# An antibody Fv against a 3-hydroxyacyl-ACP dehydratase

Picture a lysine on a short loop, set between a glycine and a proline. It sat in the middle of the site we will visit today, on a 3-hydroxyacyl-ACP dehydratase from Elusimicrobiaceae. Our binder was an antibody Fv, numbered sequentially along each chain. All structures and binding outcomes here were computed, not measured.

The target: MSLETALKNCFTGRRENRFLYLIPPGFPAFEGHFPGNPLLPAVCQTGLCADALSRQEGKPLEISAVARAKFMRPVLPGAQVQITLTPRPDGKTLCELADPISGQKFSQIIVQVKERV

The starting Fv: VH: DVQLQESGPSLVKPSQTLSLTCSVTGDSITSGYWSWIRKFPGNRLEYMGYVYKNGKTYYNPSLKSRISITRDTSKNQYYLDLNSVTTEDTATYYCANESKGYWGQGTLVTVSA VL: DIVLTQSPATLSVTPGNSVSLSCRASQSISDFLHWYQQKSHESPRLLIKYASERLSGIPSRFRGRGRGTRFRLSINSVETEDFGMYFCQQSDTRLLTFGGGTKLEIK

Predicted structure:
Amino acid sequence: MSLETALKNCFTGRRENRFLYLIPPGFPAFEGHFPGNPLLPAVCQTGLCADALSRQEGKPLEISAVARAKFMRPVLPGAQVQITLTPRPDGKTLCELADPISGQKFSQIIVQVKERV
Amino acid sequence: DVQLQESGPSLVKPSQTLSLTCSVTGDSITSGYWSWIRKFPGNRLEYMGYVYKNGKTYYNPSLKSRISITRDTSKNQYYLDLNSVTTEDTATYYCANESKGYWGQGTLVTVSA
Amino acid sequence: DIVLTQSPATLSVTPGNSVSLSCRASQSISDFLHWYQQKSHESPRLLIKYASERLSGIPSRFRGRGRGTRFRLSINSVETEDFGMYFCQQSDTRLLTFGGGTKLEIK
């Protein structure tokens, strides 16, 4: 199973511009990242952004660039992640990853996307 | 309230170019994807292609050199040109933003000598 | 190209009974499968997005499920306005493809 497919399988629901994910404790990317301190890698967080944008736009998309990324809290095994998508005037998208219950922010990622061939 | 309306000829002769217009009201064609889809006799649907908000296009490989999708953002219209038609191109043609659920009413185009 | 195979081709039902329509994909498309209804002389009407997300205004008797290669549309207690064609459509590739349709008709 590809990492992309594994991330798509974490999707649990959508409300308007908010996309919900559940990161299972056994998610493959925790292996080796890091022993005794498992954290969801940044590439998985941008991958979730690509999936959320694909669902919003109705076309398969992939990240072509990360213009800015700020990581405030780690995404731990078993976490629920809400991704809020906000369009920017420059055509990029602000992706805000947060705990949907507490509202605590995990990351803010500004991405540019292209169609996945 | 978004409306899409196809217009153009209902009869085209073989080897000619089929040209259709989609007029859009209630939304801007500079937002999202705007598609052409056709339904053949026998209820088979075929995706033809789109123009994206930035003017980029994508075409079904089966239609490759015969299809052109263009637009006029000042009129909020987009267009289908299908060259070198044959009787196999007889279908009901729809303009659509299918991911939002917007469809025109469809226009039957018959290709006949 | 991703091929979507719908079955049965025709489904005859008495109003009030429930039905299930099948759509099978030639490869995994995750949950990127959508359902349309098309009545005679009408445009396609989007019922369900992403396998299970019912659009606003669609009656709760319509329910979709599935993931990967196997998808179903259920209609609980079919009403007379439900008769017509039903199509599935995938959006996991740039080339969107449609199933061949299931005709739902009165028994």

That lysine was the target's Lys59. Heavy-chain Glu98 formed a salt bridge with it, while heavy-chain Tyr33 and Tyr50 lay against it. Nearby, target Glu115 met heavy-chain Tyr50 and light-chain Arg94. Light-chain Asp31 and Asp92 addressed a basic patch made of target Lys8, Arg55 and Arg116.

A script chose the mutations. Each trial was built on, and compared with, the best design so far, which I will call the reference.

## 1. Heavy-chain p.Glu98Asp

Basically, heavy-chain p.Glu98Asp pushed predicted binding downward, and the reference stood. Glu98, in CDR-H3, had paired with target Lys59, whereas aspartate held no lasting contact. The charge was the same, but the side chain was one methylene shorter, so it probably could not reach.

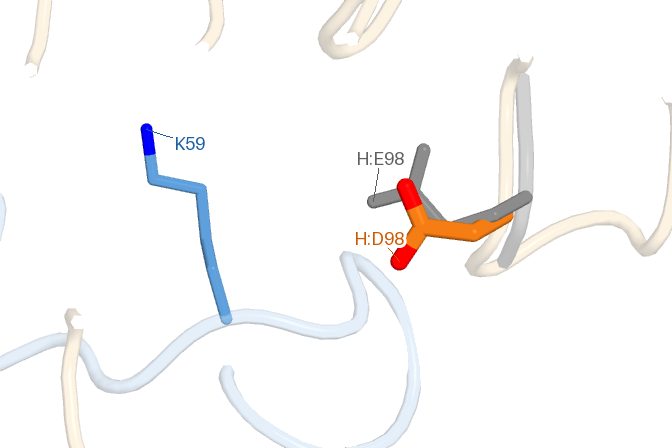
Heavy-chain p.Glu98Asp beside target Lys59, with the old side chain in gray, the new one in orange and the target's residues in blue. Each close-up shows one of several predicted models, with close polar atoms joined by dashes; the text follows the consensus of the predictions, so the two can differ.

## 2. Heavy-chain p.Tyr33His

Our model suggested that heavy-chain p.Tyr33His severely hindered recognition of the target, so tyrosine stayed. This CDR-H1 ring had rested against target Lys59. With histidine, the complex could not be placed reliably. A smaller, more polar ring may have been a poor cover for the lysine's hydrocarbon stem.

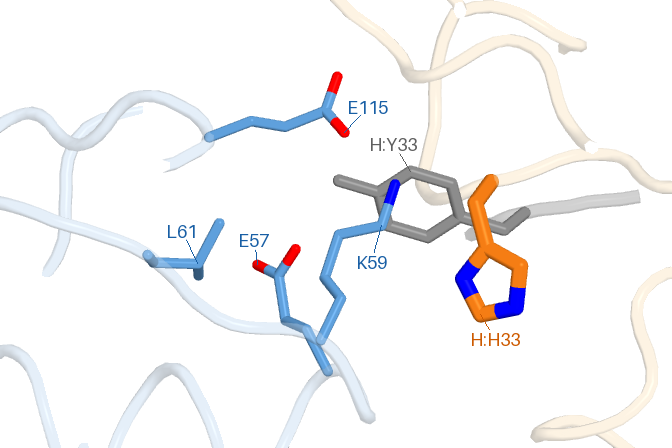
Heavy-chain p.Tyr33His with target Glu57, Lys59, Leu61 and Glu115.

## 3. Light-chain p.Leu96Ser

For light-chain p.Leu96Ser, the prediction was a gain of affinity, and this became the reference. Leu96, in CDR-L3, had only grazed target Lys59, and serine made no persistent contact, so the contacts did not explain the gain. Perhaps a small polar residue was an easier neighbour for the charged lysine.

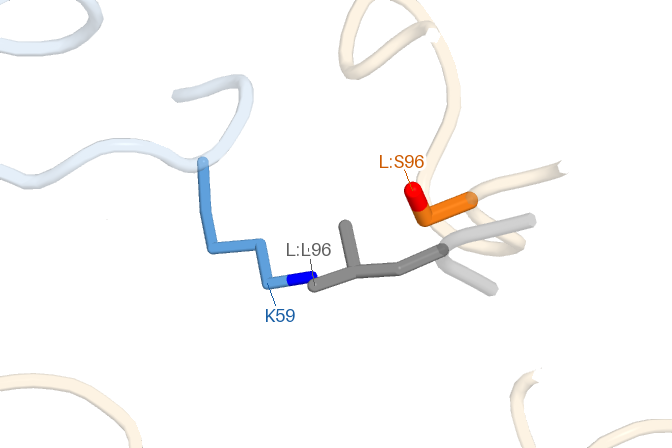
Light-chain p.Leu96Ser near target Lys59.

## 4. Light-chain p.Arg94Glu

The light-chain p.Arg94Glu variant was one to drop, predicted to bind far worse. Arg94, in CDR-L3, had formed a salt bridge with target Glu115 and leaned on target Arg116. Glutamate left the binding geometry uncertain. Reversing the charge presumably turned attraction to Glu115 into repulsion.

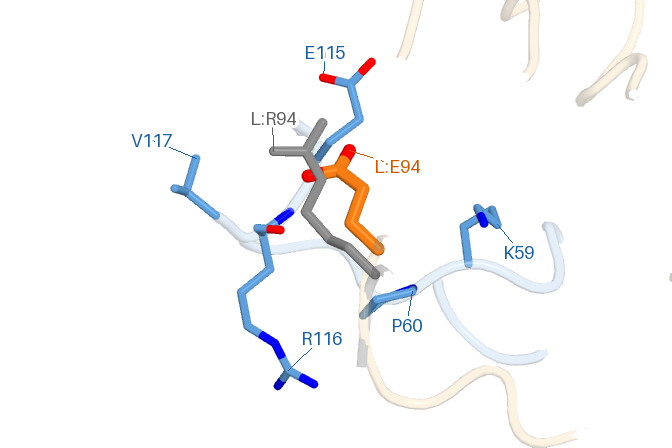
Light-chain p.Arg94Glu among target Lys59, Pro60, Glu115, Arg116 and Val117.

## 5. Heavy-chain p.Tyr52Asn

In the heavy-chain p.Tyr52Asn variant, the modelled interaction was strengthened, and the mutation was carried forward. Tyr52, in CDR-H2, had simply lain against target Glu115. Asparagine hydrogen-bonded to it, and heavy-chain Tyr33 gained a hydrogen bond to the same glutamate. A compact donor apparently suited that carboxylate better than a bulky ring did.

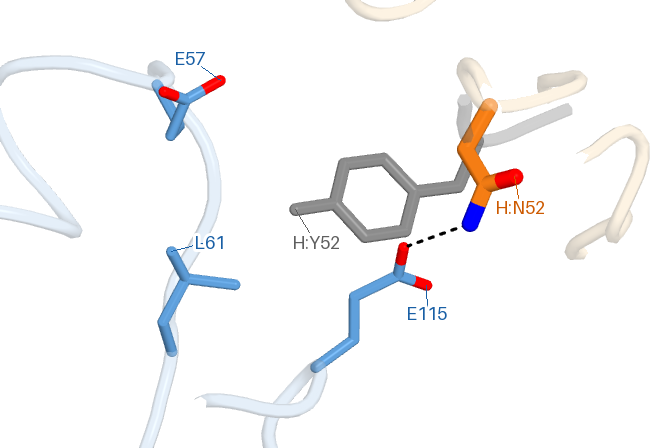
Heavy-chain p.Tyr52Asn with target Glu57, Leu61 and Glu115.

## 6. Light-chain p.Asp92Ser

Light-chain p.Asp92Ser basically sent predicted binding down, so aspartate remained. From CDR-L3, Asp92 had formed salt bridges with target Lys8 and Arg116, along with a backbone hydrogen bond to Arg116. Serine merely brushed target Pro60 and Arg116. A neutral hydroxyl seemed unable to replace a negative charge between basic side chains.

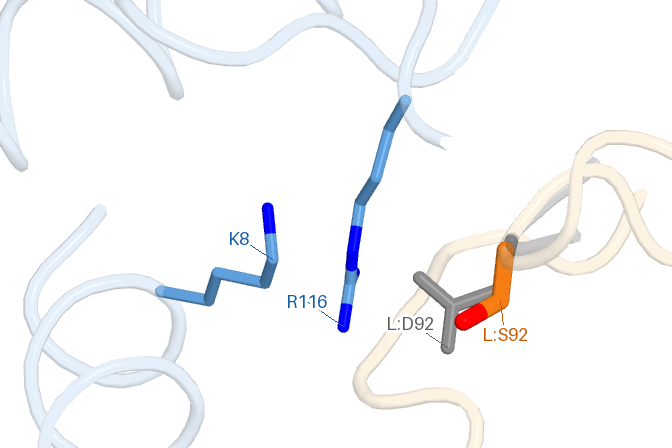
Light-chain p.Asp92Ser with target Lys8 and Arg116.

## 7. Heavy-chain p.Tyr50Ile / light-chain p.Tyr50Asn

The model suggested that heavy-chain p.Tyr50Ile / light-chain p.Tyr50Asn greatly impaired recognition, and neither was kept. The CDR-H2 tyrosine had contacted target Lys59 and Glu115, hydrogen-bonding to the latter. The CDR-L2 tyrosine had lain along target Arg55 and bonded to its backbone.

Without them, no trustworthy arrangement emerged. Tyrosine offers a broad face and a hydroxyl in one side chain, which neither replacement could, but we could not apportion the damage between the two.

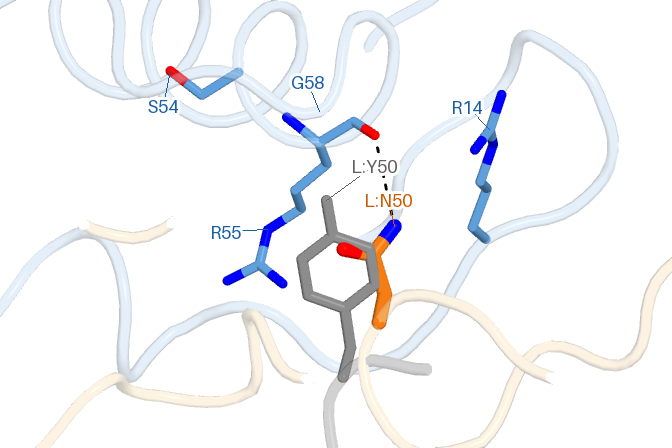
Light-chain p.Tyr50Asn with target Arg14, Ser54, Arg55 and Gly58.

## 8. Heavy-chain p.Glu98Gln

Next came heavy-chain p.Glu98Gln. The prediction was a large loss of affinity, leaving the reference unchanged. The salt bridge to target Lys59 vanished with nothing in its place, and heavy-chain Tyr50 lost its hydrogen bond to target Glu115. Glutamine had the length without the charge, and aspartate the charge without the length. This position appeared to need both.

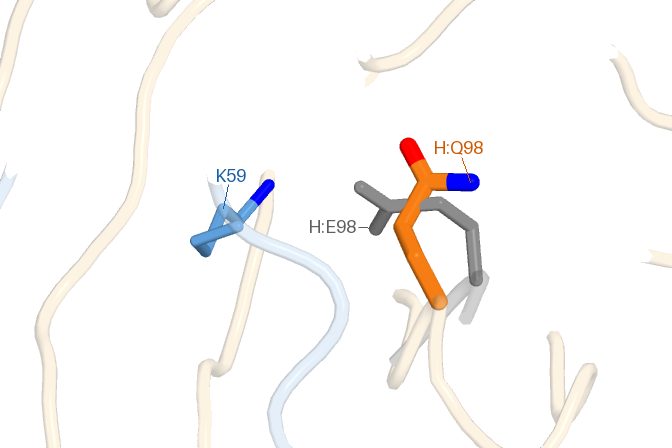
Heavy-chain p.Glu98Gln beside target Lys59.

## 9. Heavy-chain p.Ser99His

The heavy-chain p.Ser99His variant was a keeper, predicted to bind better, and it took over as the reference. Ser99, in CDR-H3, had only skimmed target Glu57 and Gly58. Histidine settled against them and hydrogen-bonded to the backbone of target Arg55 and Gln56. Carbonyls at the end of a helix often lack partners, and the imidazole plausibly supplied one.

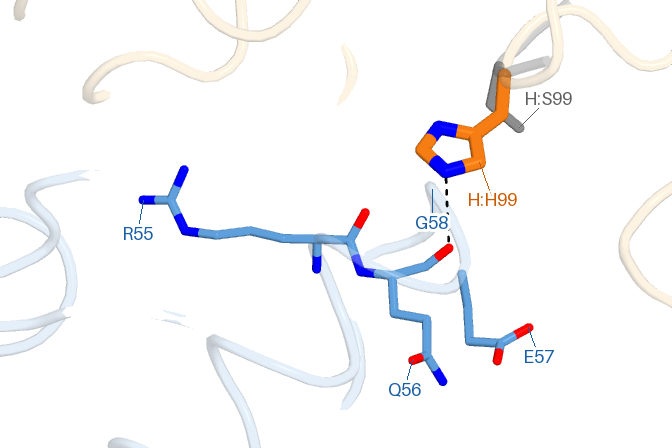
Heavy-chain p.Ser99His with target Arg55, Gln56, Glu57 and Gly58.

## 10. Heavy-chain p.His99Tyr

With heavy-chain p.His99Tyr, the computed interaction was weakened, and histidine was retained. Tyrosine preserved the contact with target Glu57 and Gly58 and the bond to the Arg55 backbone, but lost the bond to Gln56. It added a hydrogen bond to target Arg14, while light-chain Tyr50 gained one to the backbone of target Ser54.

Notice that the new bonds did not compensate. Histidine's fit at the helix end may have mattered more.

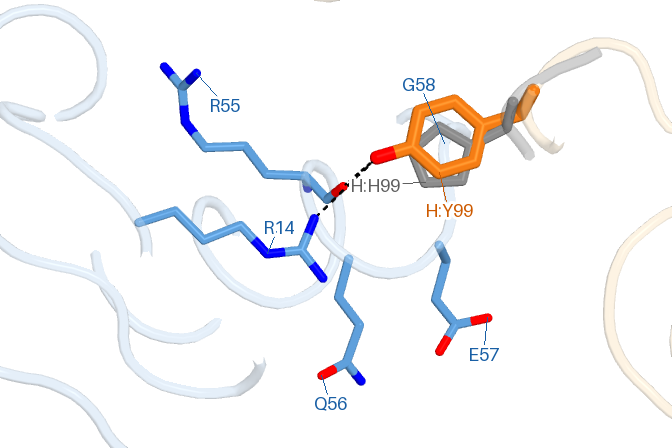
Heavy-chain p.His99Tyr with target Arg14, Arg55, Gln56, Glu57 and Gly58.

## 11. Light-chain p.Ser91His

Basically, light-chain p.Ser91His drove predicted binding sharply downward, and we stayed with serine. Both residues made only glancing contact with target Gly58 and Pro60, so the contacts offered no explanation. One possibility was that this CDR-L3 position had too little room for a ring.

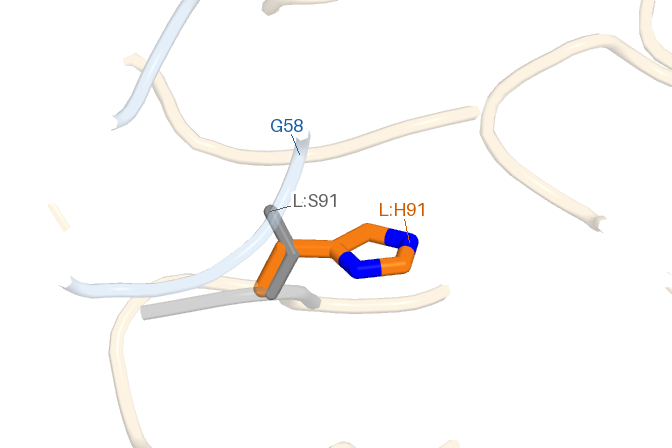
Light-chain p.Ser91His near target Gly58.

## 12. Light-chain p.Asp31Ile / p.Ser91Val

Our model indicated that light-chain p.Asp31Ile / p.Ser91Val badly hindered recognition, and the pair was discarded. Asp31, in CDR-L1, had formed a salt bridge with target Arg55, and Ser91 had sat lightly by target Gly58 and Pro60. The variant had no dependable binding mode. Lost charge, added hydrophobic bulk or both could have been responsible.

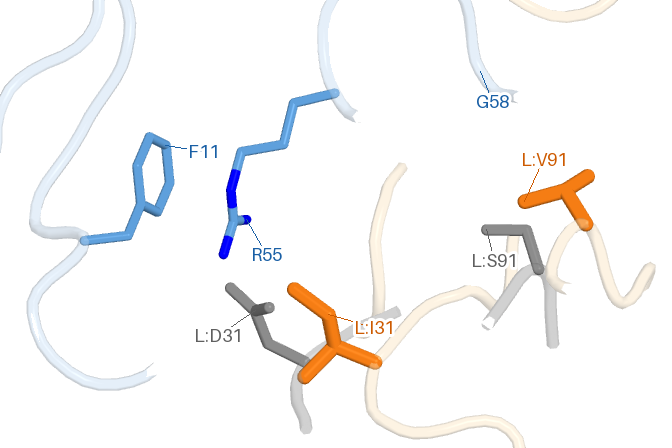
Light-chain p.Asp31Ile / p.Ser91Val with target Phe11, Arg55 and Gly58.

## 13. Heavy-chain p.His99Ala

For heavy-chain p.His99Ala, the forecast was a loss of affinity, so the reference held. Alanine gave up the hydrogen bonds to the backbone of target Arg55 and Gln56 and, like the original serine, scarcely reached Glu57 and Gly58. Serine and alanine thus looked too small, and tyrosine perhaps too long, to match histidine.

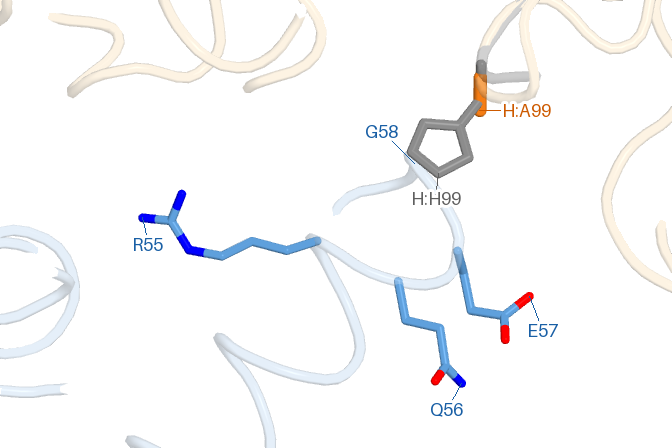
Heavy-chain p.His99Ala with target Arg55, Gln56, Glu57 and Gly58.

## 14. Heavy-chain p.Lys100Tyr / light-chain p.Glu53Asp

The heavy-chain p.Lys100Tyr / light-chain p.Glu53Asp variant was predicted to bind better, and it became the reference with both mutations. In CDR-H3, Lys100 had made no sustained contact, and tyrosine just grazed target Gln56. In CDR-L2, neither acid engaged the target.

Those contacts explained little. Removing a positive charge near a largely basic site may have helped, but neither mutation was tested alone.

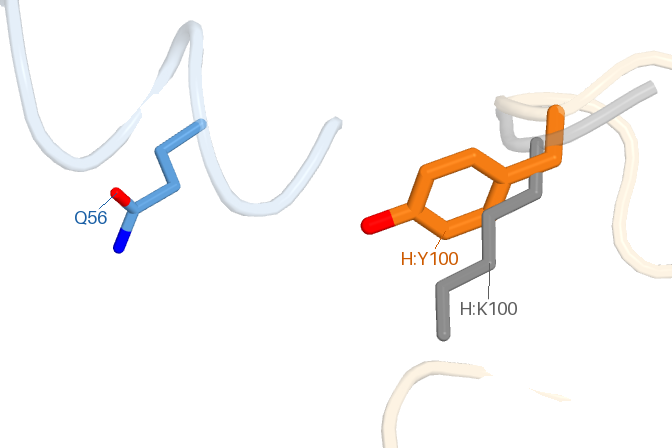
Heavy-chain p.Lys100Tyr near target Gln56.

## 15. Light-chain p.Asp31Ser

In the light-chain p.Asp31Ser variant, the predicted interaction was weakened, and aspartate stayed. The salt bridge with target Arg55 became a hydrogen bond, and neighbouring light-chain Ser30 lost its contact with target Lys8. As at light-chain position 92, a hydroxyl seemed an incomplete substitute for a carboxylate.

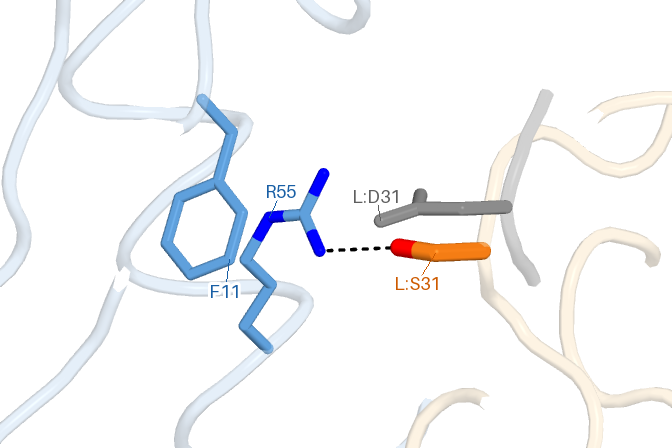
Light-chain p.Asp31Ser with target Phe11 and Arg55.

## 16. Heavy-chain p.Glu98Gln

Heavy-chain p.Glu98Gln, now tried on the updated reference, pushed predicted binding far down and was set aside. Once more the salt bridge with target Lys59 disappeared, and glutamine found no stable partner. The neighbouring changes in CDR-H3 had apparently not made this charge dispensable.

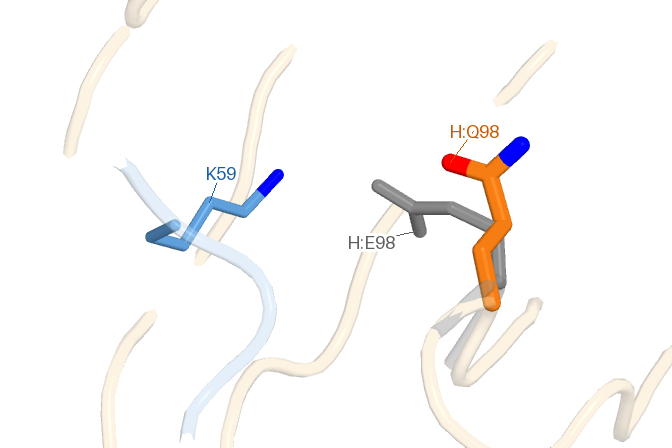
Heavy-chain p.Glu98Gln with target Lys59.

## 17. Light-chain p.Ser91Leu

The model suggested that light-chain p.Ser91Leu strongly hindered recognition, so serine was kept. Serine had been in faint contact with target Pro60, and leucine was only marginally in touch with Gly58 and Pro60. Again the contacts were uninformative, but every larger residue tried here, alone or in a pair, had fared far worse, which hinted at crowding.

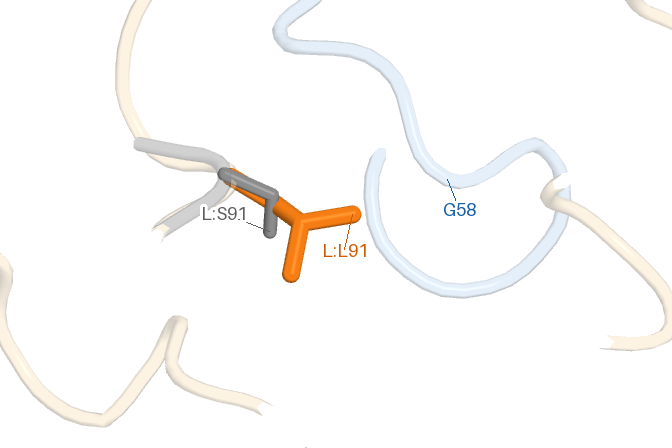
Light-chain p.Ser91Leu near target Gly58.

## Where we arrived

The best design was the reference from trial 14. It carried heavy-chain p.Tyr52Asn / p.Ser99His / p.Lys100Tyr and light-chain p.Glu53Asp / p.Leu96Ser. It was predicted to bind far better than the starting Fv, and its interface was modelled with confidence.

The final Fv: VH: DVQLQESGPSLVKPSQTLSLTCSVTGDSITSGYWSWIRKFPGNRLEYMGYVNKNGKTYYNPSLKSRISITRDTSKNQYYLDLNSVTTEDTATYYCANEHYGYWGQGTLVTVSA VL: DIVLTQSPATLSVTPGNSVSLSCRASQSISDFLHWYQQKSHESPRLLIKYASDRLSGIPSRFRGRGRGTRFRLSINSVETEDFGMYFCQQSDTRLSTFGGGTKLEIK

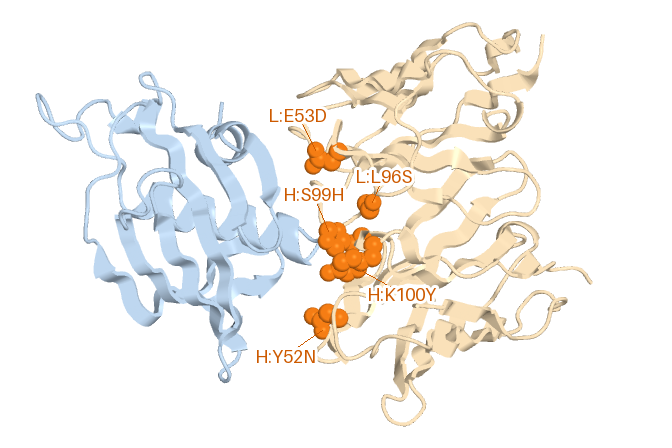
The whole final complex, with the target in pale blue, the binder in pale orange and the side chains that differ from the start as orange spheres.

So what did this target want? At its Lys59, the predictions favored an acid with enough reach, heavy-chain Glu98, together with aromatic cover from heavy-chain Tyr33 and Tyr50. In the final model, heavy-chain framework Tyr47 also hydrogen-bonded to that lysine. At target Glu115, they favored a positive partner, light-chain Arg94, and hydrogen-bond donors, namely heavy-chain Tyr33, Tyr50 and the compact Asn52.

Across the basic patch, the predictions favored carboxylates: light-chain Asp31 for target Arg55, and light-chain Asp92 for target Lys8 and Arg116. Light-chain Phe32 and Tyr50 supplied rings against Arg55, though neither was tested alone. At the helix end around target Gln56, histidine was the best residue tried at heavy-chain position 99. Small serines were preferred at light-chain positions 91 and 96.

The predictions argued against shortening or neutralizing heavy-chain Glu98, neutralizing the light-chain aspartates at 31 and 92, reversing the charge of light-chain Arg94, giving up heavy-chain Tyr33 or both Tyr50 residues together, and adding bulk at light-chain position 91.